The target is a MoaD/ThiS family protein from Thermoplasmata.

Target sequence: MKIKFYGKLREMFGEELEIEDEIESIEELANFLMKKDARIKNLKEHLIFSRENKQISLKEKIVKGDEISVFLPPTGG

Starting antibody Fv, with heavy (HC) and light (LC) chains each numbered sequentially: VH: QVQLQESGPGLVKPSQTLSLTCSFSGFSLDDVFVAVGWIRQPSGKGLEWLAHITSNDNKGYNPSLKSRLTISKDTSKNQVSLKITSVTAADTAVYFCARLDQRDWDLDSWGQGTLVTVSS VL: DIQMTQSTSSLSASVGDRVTITCRASQSIDKELNWYQQKPGKAVKLLIYWASDLASGVPSRFSGSGSGTDYTLTISSLQQEDFATYFCQQSYELPLTFGQGTKLEIK

Predicted complex (target, then binder):
């Protein structure tokens, strides 16, 4: 699967990441990202995951070949 | 071809509520990457971000004005509205709406702006 | 709040000159910086996003660079239509904030 990153997430992970691991849900993907960079622990609930330009929830299944975009609104407010 | 157009009252008296509408075409607020923001510019001054609203109804407000601002959307009409309560002369400015790309939070298409003057 | 400073408010140059406009953030913003062009009577135009990426339809004579707190917009060979005011804007945190602008004037 391929993951595209935007904004602050580019600093943490680069513009994209290819994952060979079998990740079967967006929640598992969020946990995977937290293991790669601990800063995700405090950001997890604010991450927006999307597929085909639509927001997808943490419960969504991931299939082989999916391209997932991840972005984060500016902090604060 | 993305287009945005602001409409507002032109002249507002102090202490009243300023109501602005952004009407847009060439995009929809049902795209997760899309938001609409409001920015103002007093004459000869810099740009000040006021508020934004996203396709999933997430809202942000400039904290210096937060208690006076209300942003809302009507997705079926392709409109976003901003209200500013209790206006003073300091609220005299050109008001812009713009499309905001949530990926890098850039304002990639702007309206022409509408002048609002607060005067008795 | 992150303050954005454009230390030069007005800059005079001639057609054909190489022009550099600077922008400093009050803290590191990790390349979350955009550049805009404003001309009187025209819609504001996005030039550069994510510090260095050229927006659609923007001439290649425009470029952006920088990291951390210090960012620059460069016009490699100034054209007549480039006389305008230029603003930087950070997208690292809310409130979104703009530099005060740099007015580019004909010499």
């Amino acid at each position: 699967m391929k993951i595209k990153f935007y904004g602050k997430l580019r600093e943490m992970f680069g513009e994209e990441l290819e994952i060979e691991d079998e990740i079967e849900s967006i929640e598992e993907l969020a946990n995977f990202l937290m293991k790669k960079d601990a800063r995700i622990k405090n950001l997890k609930e604010h991450l927006i995951f999307s597929r085909e330009n639509k927001q997808i929830s943490l419960k969504e299944k991931i299939v082989k070949g999916d391209e997932i975009s991840v972005f984060l609104p500016p902090t604060g407010g | 071809q993305v287009q945005l157009q602001e409409s507002g009252p032109g002249l507002v008296k102090p202490s009243q509520t300023l109501s602005l509408t952004c009407s847009f075409s060439g995009f929809s607020l049902d795209d997760v990457f899309v938001a609409v923001g409001w920015i103002r510019q007093p004459s000869g001054k810099g740009l000040e971000w006021l508020a934004h609203i996203t396709s999933n109804d997430n809202k942000g407000y400039n904290p210096s004005l937060k208690s006076r601002l209300t942003i809302s959307k009507d997705t079926s009409k392709n409109q976003v509205s901003l209200k500013i309560t209790s206006v003073t002369a300091a609220d005299t400015a050109v008001y812009f709406c713009a499309r905001l790309d949530q990926r890098d939070w850039d304002l990639d298409s702007w309206g022409q702006g509408t002048l609002v003057t607060v005067s008795s | 709040d992150i303050q954005m400073t454009q230390s030069t408010s007005s800059l005079s140059a001639s057609v054909g000159d190489r022009v550099t406009i600077t922008c400093r953030a009050s803290q590191s913003i990790d390349k979350e910086l955009n550049w805009y062009q404003q001309k009187p009577g025209k819609a504001v135009k996005l030039l550069i996003y994510w510090a260095s990426d050229l927006a659609s339809g923007v001439p290649s004579r425009f470029s952006g660079s920088g990291s951390g707190t210090d960012y620059t917009l460069t016009i490699s060979s100034l054209q007549q239509e480039d006389f305008a005011t230029y603003f930087c804007q950070q997208s690292y945190e809310l409130p979104l904030t703009f530099g005060q602008g740099t007015k580019l004037e004909i010499k």

Structures and outcomes alike are computed rather than measured, with each substitution's effect inferred from how a model rates the predicted interface.

## Round 1: HC 33 and 103

HC phenylalanine 33 to asparagine is paired with HC arginine 103 to phenylalanine. HC Phe33 rests against target Asn53, Ser69 and Phe71, and HC Arg103 against target Tyr6. The pair is predicted to bind far worse than the starting design, which remains the baseline. The variant cannot be placed reliably on the target, so its contacts offer no explanation.

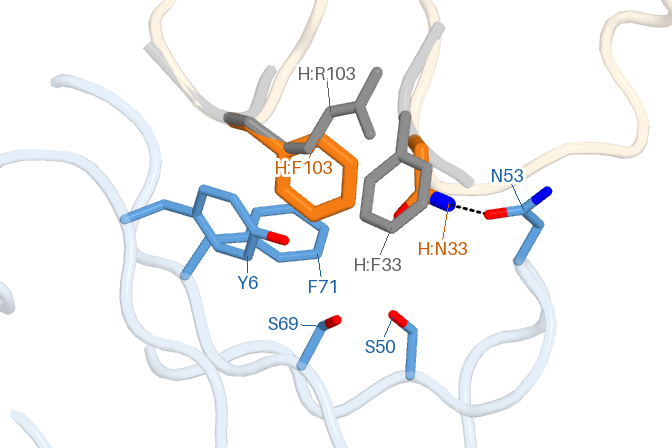
HC phenylalanine 33 to asparagine and arginine 103 to phenylalanine, with old side chains gray, new ones orange, and target residues including Tyr6, Asn53 and Phe71 blue. Throughout, dashed lines are the polar contacts of just the one model drawn; the text follows the consensus of the predictions, so the two can differ.

## Round 2: HC 102

HC glutamine 102 to lysine changes a residue lying against target Phe71. It ranks lower and is dropped. Lysine still reaches that ring, but HC Asp30, Val32 and Asn56 lose their hydrogen bonds to target Lys54, Asn53 and Gln55. The cost may therefore arise in neighboring loops.

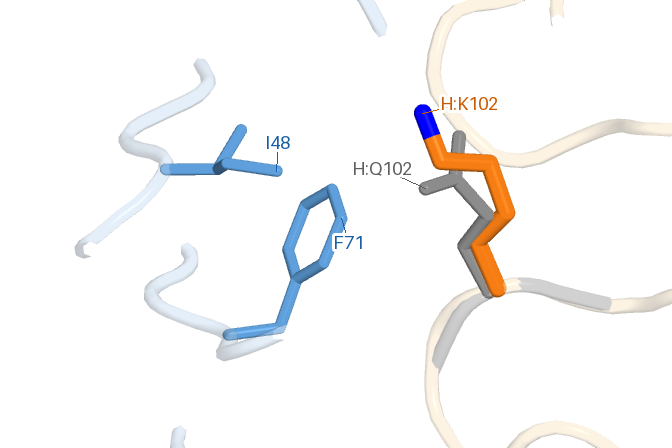
HC glutamine 102 to lysine, beside target Ile48 and Phe71.

## Round 3: LC 94

Next comes LC leucine 94 to lysine. The leucine touches target Pro74 and Gly77, and its backbone hydrogen-bonds to that of target Thr75. The variant ranks about level, so leucine stays. Lysine contacts target Pro74 and Gly76 and keeps the backbone bond, which needs no particular side chain and may explain the tolerance.

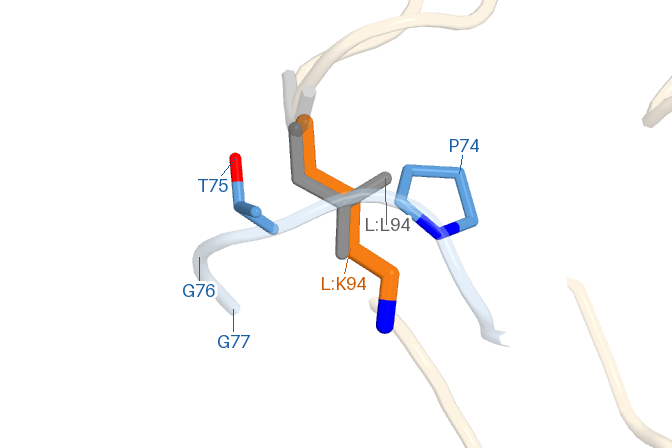
LC leucine 94 to lysine, along target Pro74 through Gly77.

## Round 4: HC 105

HC tryptophan 105 to asparagine replaces a large ring that sits against target Pro73 and Pro74. The substitution is predicted to stabilize the complex and enters the baseline.

Asparagine retains both proline contacts and adds a hydrogen bond to the backbone of target Leu72, suggesting that a compact polar group suits this spot. Elsewhere, LC Trp50 meets target Lys8 and LC Leu96 meets target Pro74, while LC Glu32 gives up contacts with target Gly7 and Lys8.

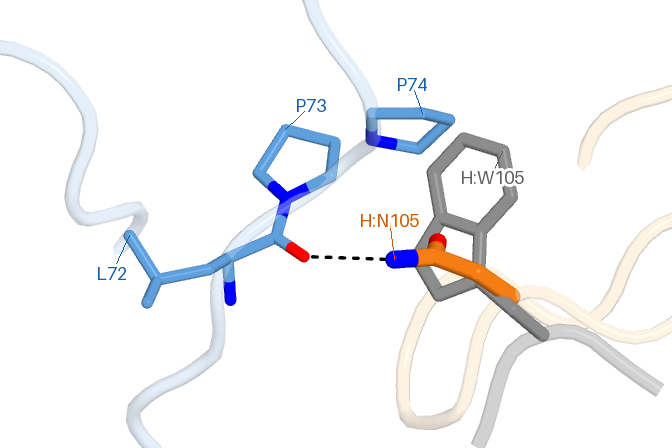
HC tryptophan 105 to asparagine, with target Leu72, Pro73 and Pro74.

## Round 5: HC 102

HC glutamine 102 to arginine revisits the contact with target Phe71. This design scores above the baseline and replaces it. Arginine keeps the contact, while LC Tyr92 gains a backbone hydrogen bond to target Thr75 and LC Glu93 settles against the same threonine. HC Asn105 loses touch with target Pro73.

Since lysine ranks lower here, positive charge alone is an unlikely explanation. Arginine's longer reach and flat tip may favor a different seating of the antibody.

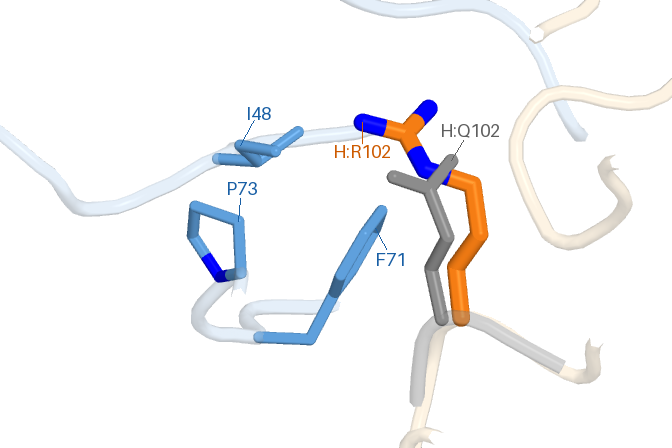
HC glutamine 102 to arginine, near target Ile48, Phe71 and Pro73.

## Round 6: HC 103

HC arginine 103 to lysine alters the side chain leaning on target Tyr6. It is expected to reduce affinity, and arginine is retained. Lysine still touches the tyrosine, but HC Asp104 loses a hydrogen bond to the backbone of target Gly7. Preserving charge apparently does not preserve the loop's fit.

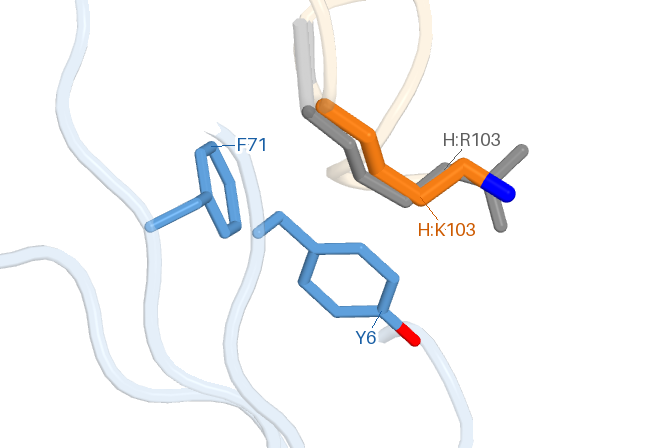
HC arginine 103 to lysine, beside target Tyr6 and Phe71.

## Round 7: HC 56 and 102

HC asparagine 56 to aspartate accompanies HC arginine 102 to isoleucine. The asparagine hydrogen-bonds to target Gln55, and the arginine contacts target Phe71. Together they rank far lower and are discarded. No dependable arrangement of the complex emerges, leaving the cause and each substitution's share unknown.

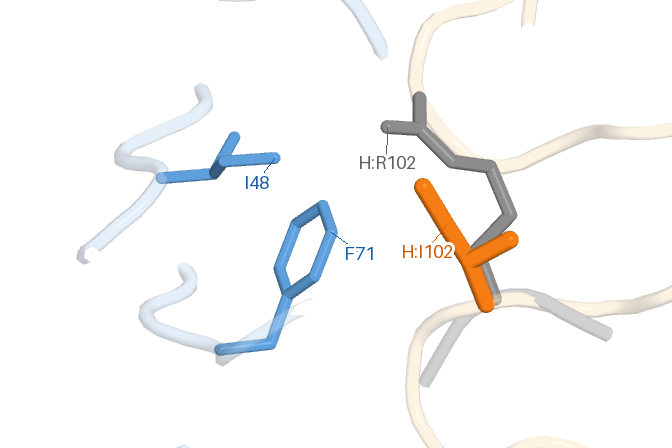
HC arginine 102 to isoleucine, with target Ile48 and Phe71.

## Round 8: HC 105 and LC 93

This round combines HC asparagine 105 to tyrosine with LC glutamate 93 to lysine. The asparagine bonds to the target's Leu72 backbone and touches its Pro74, while the glutamate lies against target Thr75. Predicted binding is far worse, so neither is kept.

Tyrosine holds the proline contact without the hydrogen bond, and lysine only grazes target Pro74 and Thr75. Either loss could contribute, despite a new contact between LC Trp50 and target Arg10.

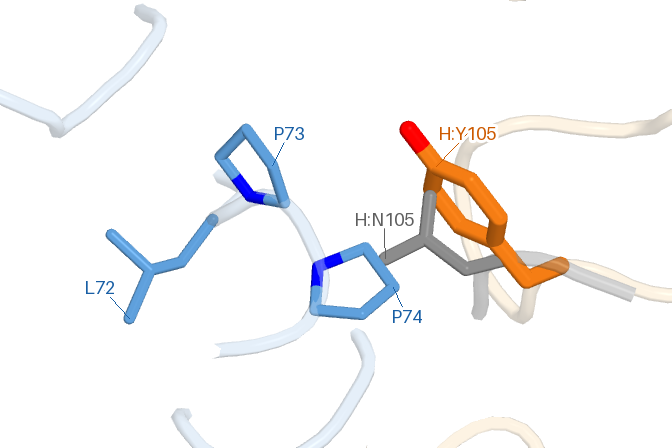
HC asparagine 105 to tyrosine, near target Leu72, Pro73 and Pro74.

## Round 9: HC 105

HC asparagine 105 to phenylalanine now changes only the partner of target Leu72 and Pro74. It scores below the baseline, which stands. The ring covers target Pro73 and Pro74, and LC Trp50 again reaches target Arg10, but phenylalanine's side chain cannot make asparagine's hydrogen bond. With the tryptophan result, this suggests that a small polar residue serves better here than aromatic bulk.

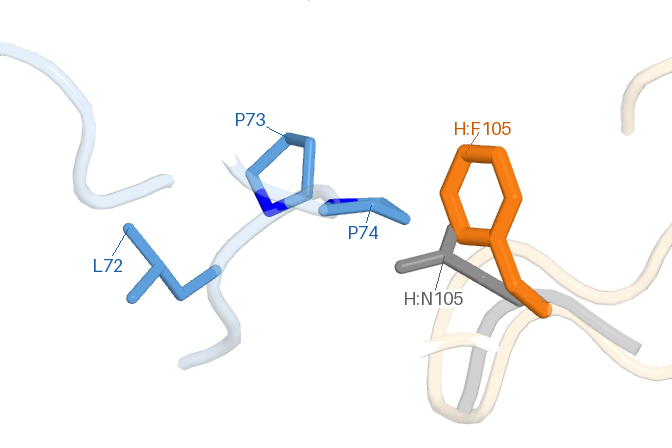
HC asparagine 105 to phenylalanine, beside target Leu72, Pro73 and Pro74.

## Round 10: HC 33 and 107

HC phenylalanine 33 to valine comes with HC leucine 107 to phenylalanine. HC Phe33 spans target Asn53, Ser69 and Phe71, whereas HC Leu107 has no consistent target contact. The pair is predicted to destabilize the complex and is set aside.

Valine no longer reaches target Ser69, and HC Phe107 stays off the interface. HC Val32 loses target Phe71 and HC Asn56 its bond to target Gln55, although HC Arg103 and LC Trp50 gain contacts. Looser packing around HC 33 is plausible, but an indirect effect of HC Phe107 cannot be excluded.

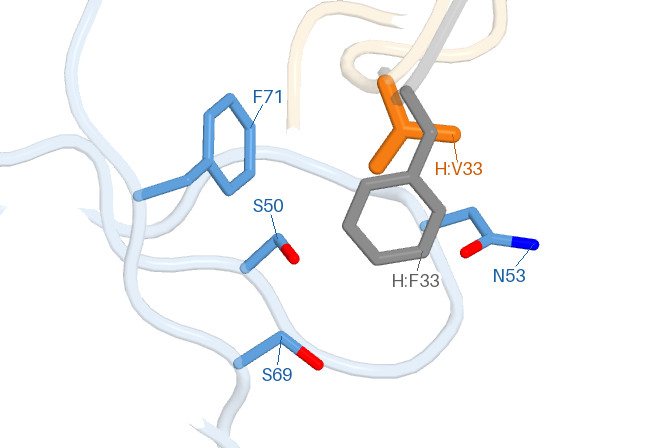
HC phenylalanine 33 to valine, among target Ser50, Asn53, Ser69 and Phe71.

## Round 11: LC 93

LC glutamate 93 to aspartate shortens a side chain resting on target Thr75. The result ranks lower, so glutamate remains. Aspartate trades that packing for a hydrogen bond to the threonine. These contacts do not clearly explain the drop, and they show that a new hydrogen bond need not improve a prediction.

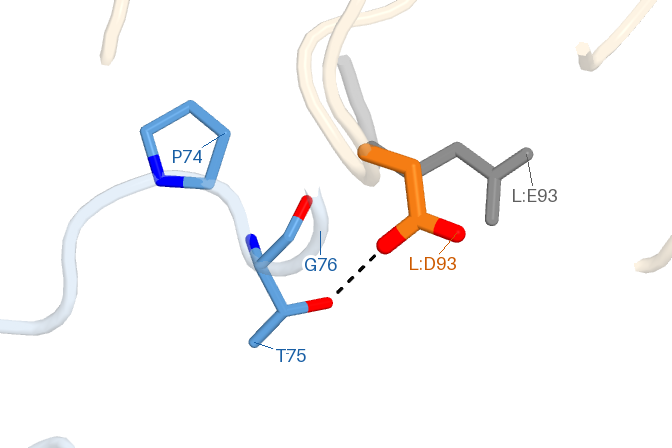
LC glutamate 93 to aspartate, with target Pro74, Thr75 and Gly76.

## Round 12: LC 30

LC aspartate 30 to tyrosine replaces a residue that just brushes target Lys8. The variant is predicted to bind worse and is not carried forward. Tyrosine only skims target Glu11, while LC Trp50 gains target Arg10 and HC Val32 loses target Phe71. The ring may offer too little to repay removing a negative charge near the target's lysine.

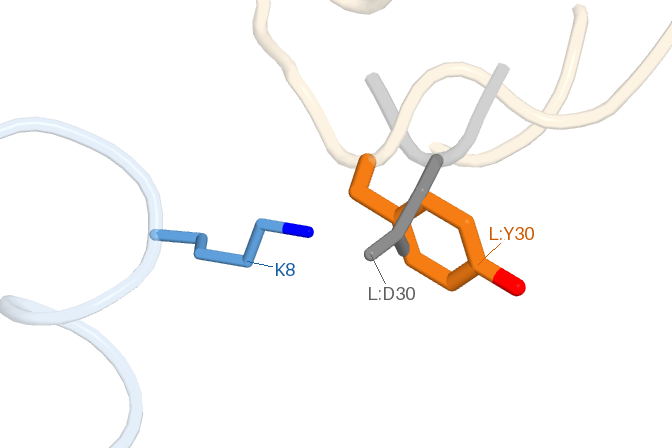
LC aspartate 30 to tyrosine, near target Lys8.

## Round 13: LC 92 and 96

LC tyrosine 92 to aspartate is joined by LC leucine 96 to phenylalanine. The tyrosine shares a backbone hydrogen bond with target Thr75, and the leucine scarcely reaches target Pro74. The combination is expected to enhance affinity and becomes the baseline.

Aspartate keeps the backbone bond and takes over from LC Glu32 in a salt bridge with target Lys8. Phenylalanine lies against the proline, a common pairing for aromatic rings. Either or both could account for the gain. Meanwhile, HC Asp31 gains a hydrogen bond to target Asn53, HC Asn105 loses its bond to target Leu72, and HC Val32 leaves target Phe71.

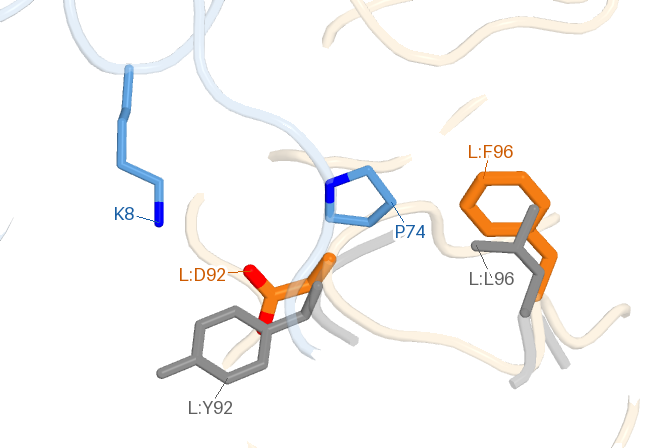
LC tyrosine 92 to aspartate and leucine 96 to phenylalanine, with target Lys8 and Pro74.

## Round 14: HC 33 and LC 94

HC phenylalanine 33 to histidine is paired with LC leucine 94 to tryptophan. The phenylalanine contacts target Asn53, Ser69 and Phe71. The leucine touches target Pro74, Gly76 and Gly77 and shares a backbone bond with target Thr75. This design ranks higher, and both substitutions are kept.

Histidine stays against target Phe71 and hydrogen-bonds to target Ser50, while tryptophan preserves leucine's contacts with a broader side chain. A polar ring may suit the former site and extra surface the latter. HC Asn105 regains its bond to target Leu72 and HC Arg103 reaches target Phe71, though HC Asp31, Asn56 and Asp104 lose hydrogen bonds.

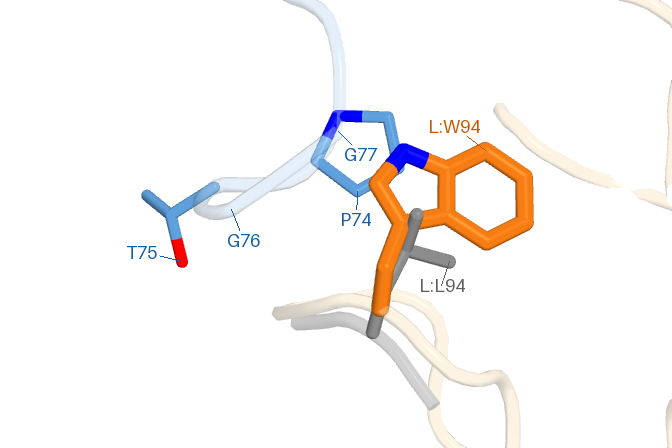
LC leucine 94 to tryptophan, along target Pro74 through Gly77.

## Round 15: HC 102 and LC 49

HC arginine 102 to leucine accompanies LC tyrosine 49 to histidine. The arginine now makes only glancing contact with target Ile48, Phe71 and Leu72, and the framework tyrosine has no lasting target partner. The variant scores far below the baseline and is dropped.

Leucine meets target Phe71 and Pro74, and histidine remains off the target. Other HC contacts form, but LC Asp92 loses its backbone bond to target Thr75, LC Glu93 leaves that threonine, and LC Trp94 leaves target Pro74. A disturbed hold on the target's tail may be the cause, though neither substitution is tested alone.

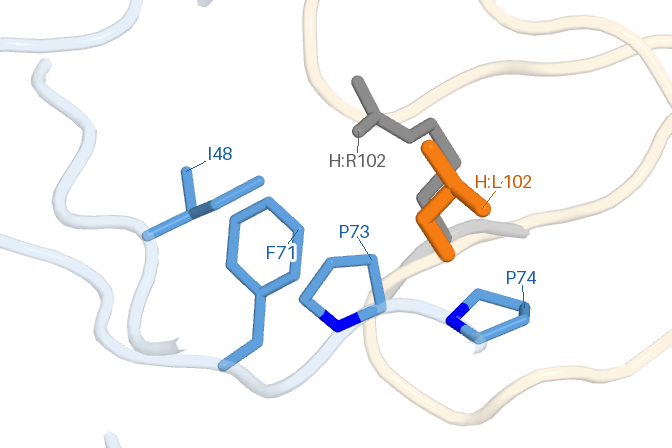
HC arginine 102 to leucine, among target Ile48, Phe71, Pro73 and Pro74.

## Round 16: HC 31 and LC 94

HC aspartate 31 to arginine comes with LC tryptophan 94 to leucine. The aspartate touches target Asn53, and the tryptophan runs along target Pro74 through Gly77. The pair is expected to reduce affinity, leaving the baseline unchanged.

Both new residues keep those partners, but HC His33 loses its hydrogen bond and packing with target Ser50. That loss may outweigh contacts recovered by HC Val32, Asn56 and Asp104, though it cannot be assigned to either substitution.

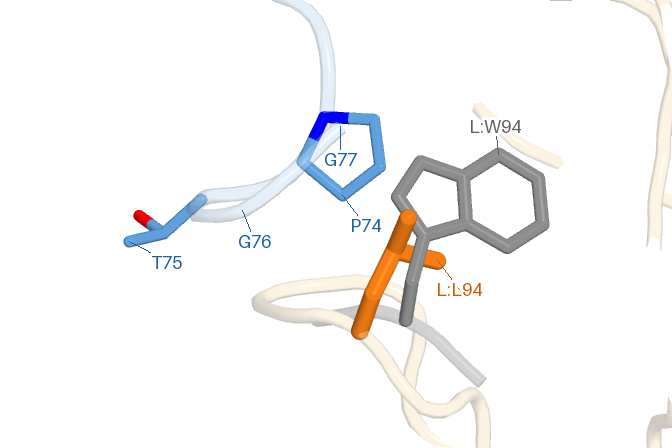
LC tryptophan 94 to leucine, beside target Pro74 through Gly77.

## What this target wants

The best design comes from round 14 and is predicted to bind far better than the start. It carries HC His33, Arg102 and Asn105 with LC Asp92, Trp94 and Phe96.

Final sequence: VH: QVQLQESGPGLVKPSQTLSLTCSFSGFSLDDVHVAVGWIRQPSGKGLEWLAHITSNDNKGYNPSLKSRLTISKDTSKNQVSLKITSVTAADTAVYFCARLDRRDNDLDSWGQGTLVTVSS VL: DIQMTQSTSSLSASVGDRVTITCRASQSIDKELNWYQQKPGKAVKLLIYWASDLASGVPSRFSGSGSGTDYTLTISSLQQEDFATYFCQQSDEWPFTFGQGTKLEIK

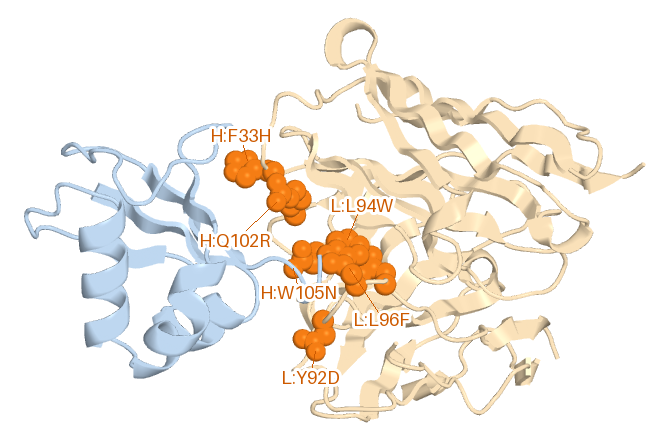
The final complex, with the target pale blue, the binder pale orange and side chains that differ from the start as orange spheres.

On the HC side, the predictions favor asparagine at 105, within bonding distance of the target's Leu72 backbone, and arginines at 102 and 103, near target Phe71 and Tyr6. Single substitutions support all three. HC Val32 holds target Asn53 through Gln55, and a polar ring at HC 33 appears to suit target Ser50 and Phe71.

On the LC side, they favor aspartate at 92 and glutamate at 93 beside target Thr75, with aromatic rings at 94 and 96 against target Pro74. The preferences at LC 92, 94 and 96, like that at HC 33, rest on paired substitutions. LC Trp50 covers the target's helix, where LC Lys31 and Asp53 form salt bridges with target Glu11 and Arg10.

The predictions disfavor lysine at HC 102 or 103, bulky aromatics at HC 105, a shorter acid at LC 93 and tyrosine at LC 30. Less certainly, because each comes with another change, they also argue against branched hydrophobic residues at HC 102 and removing the ring at HC 33.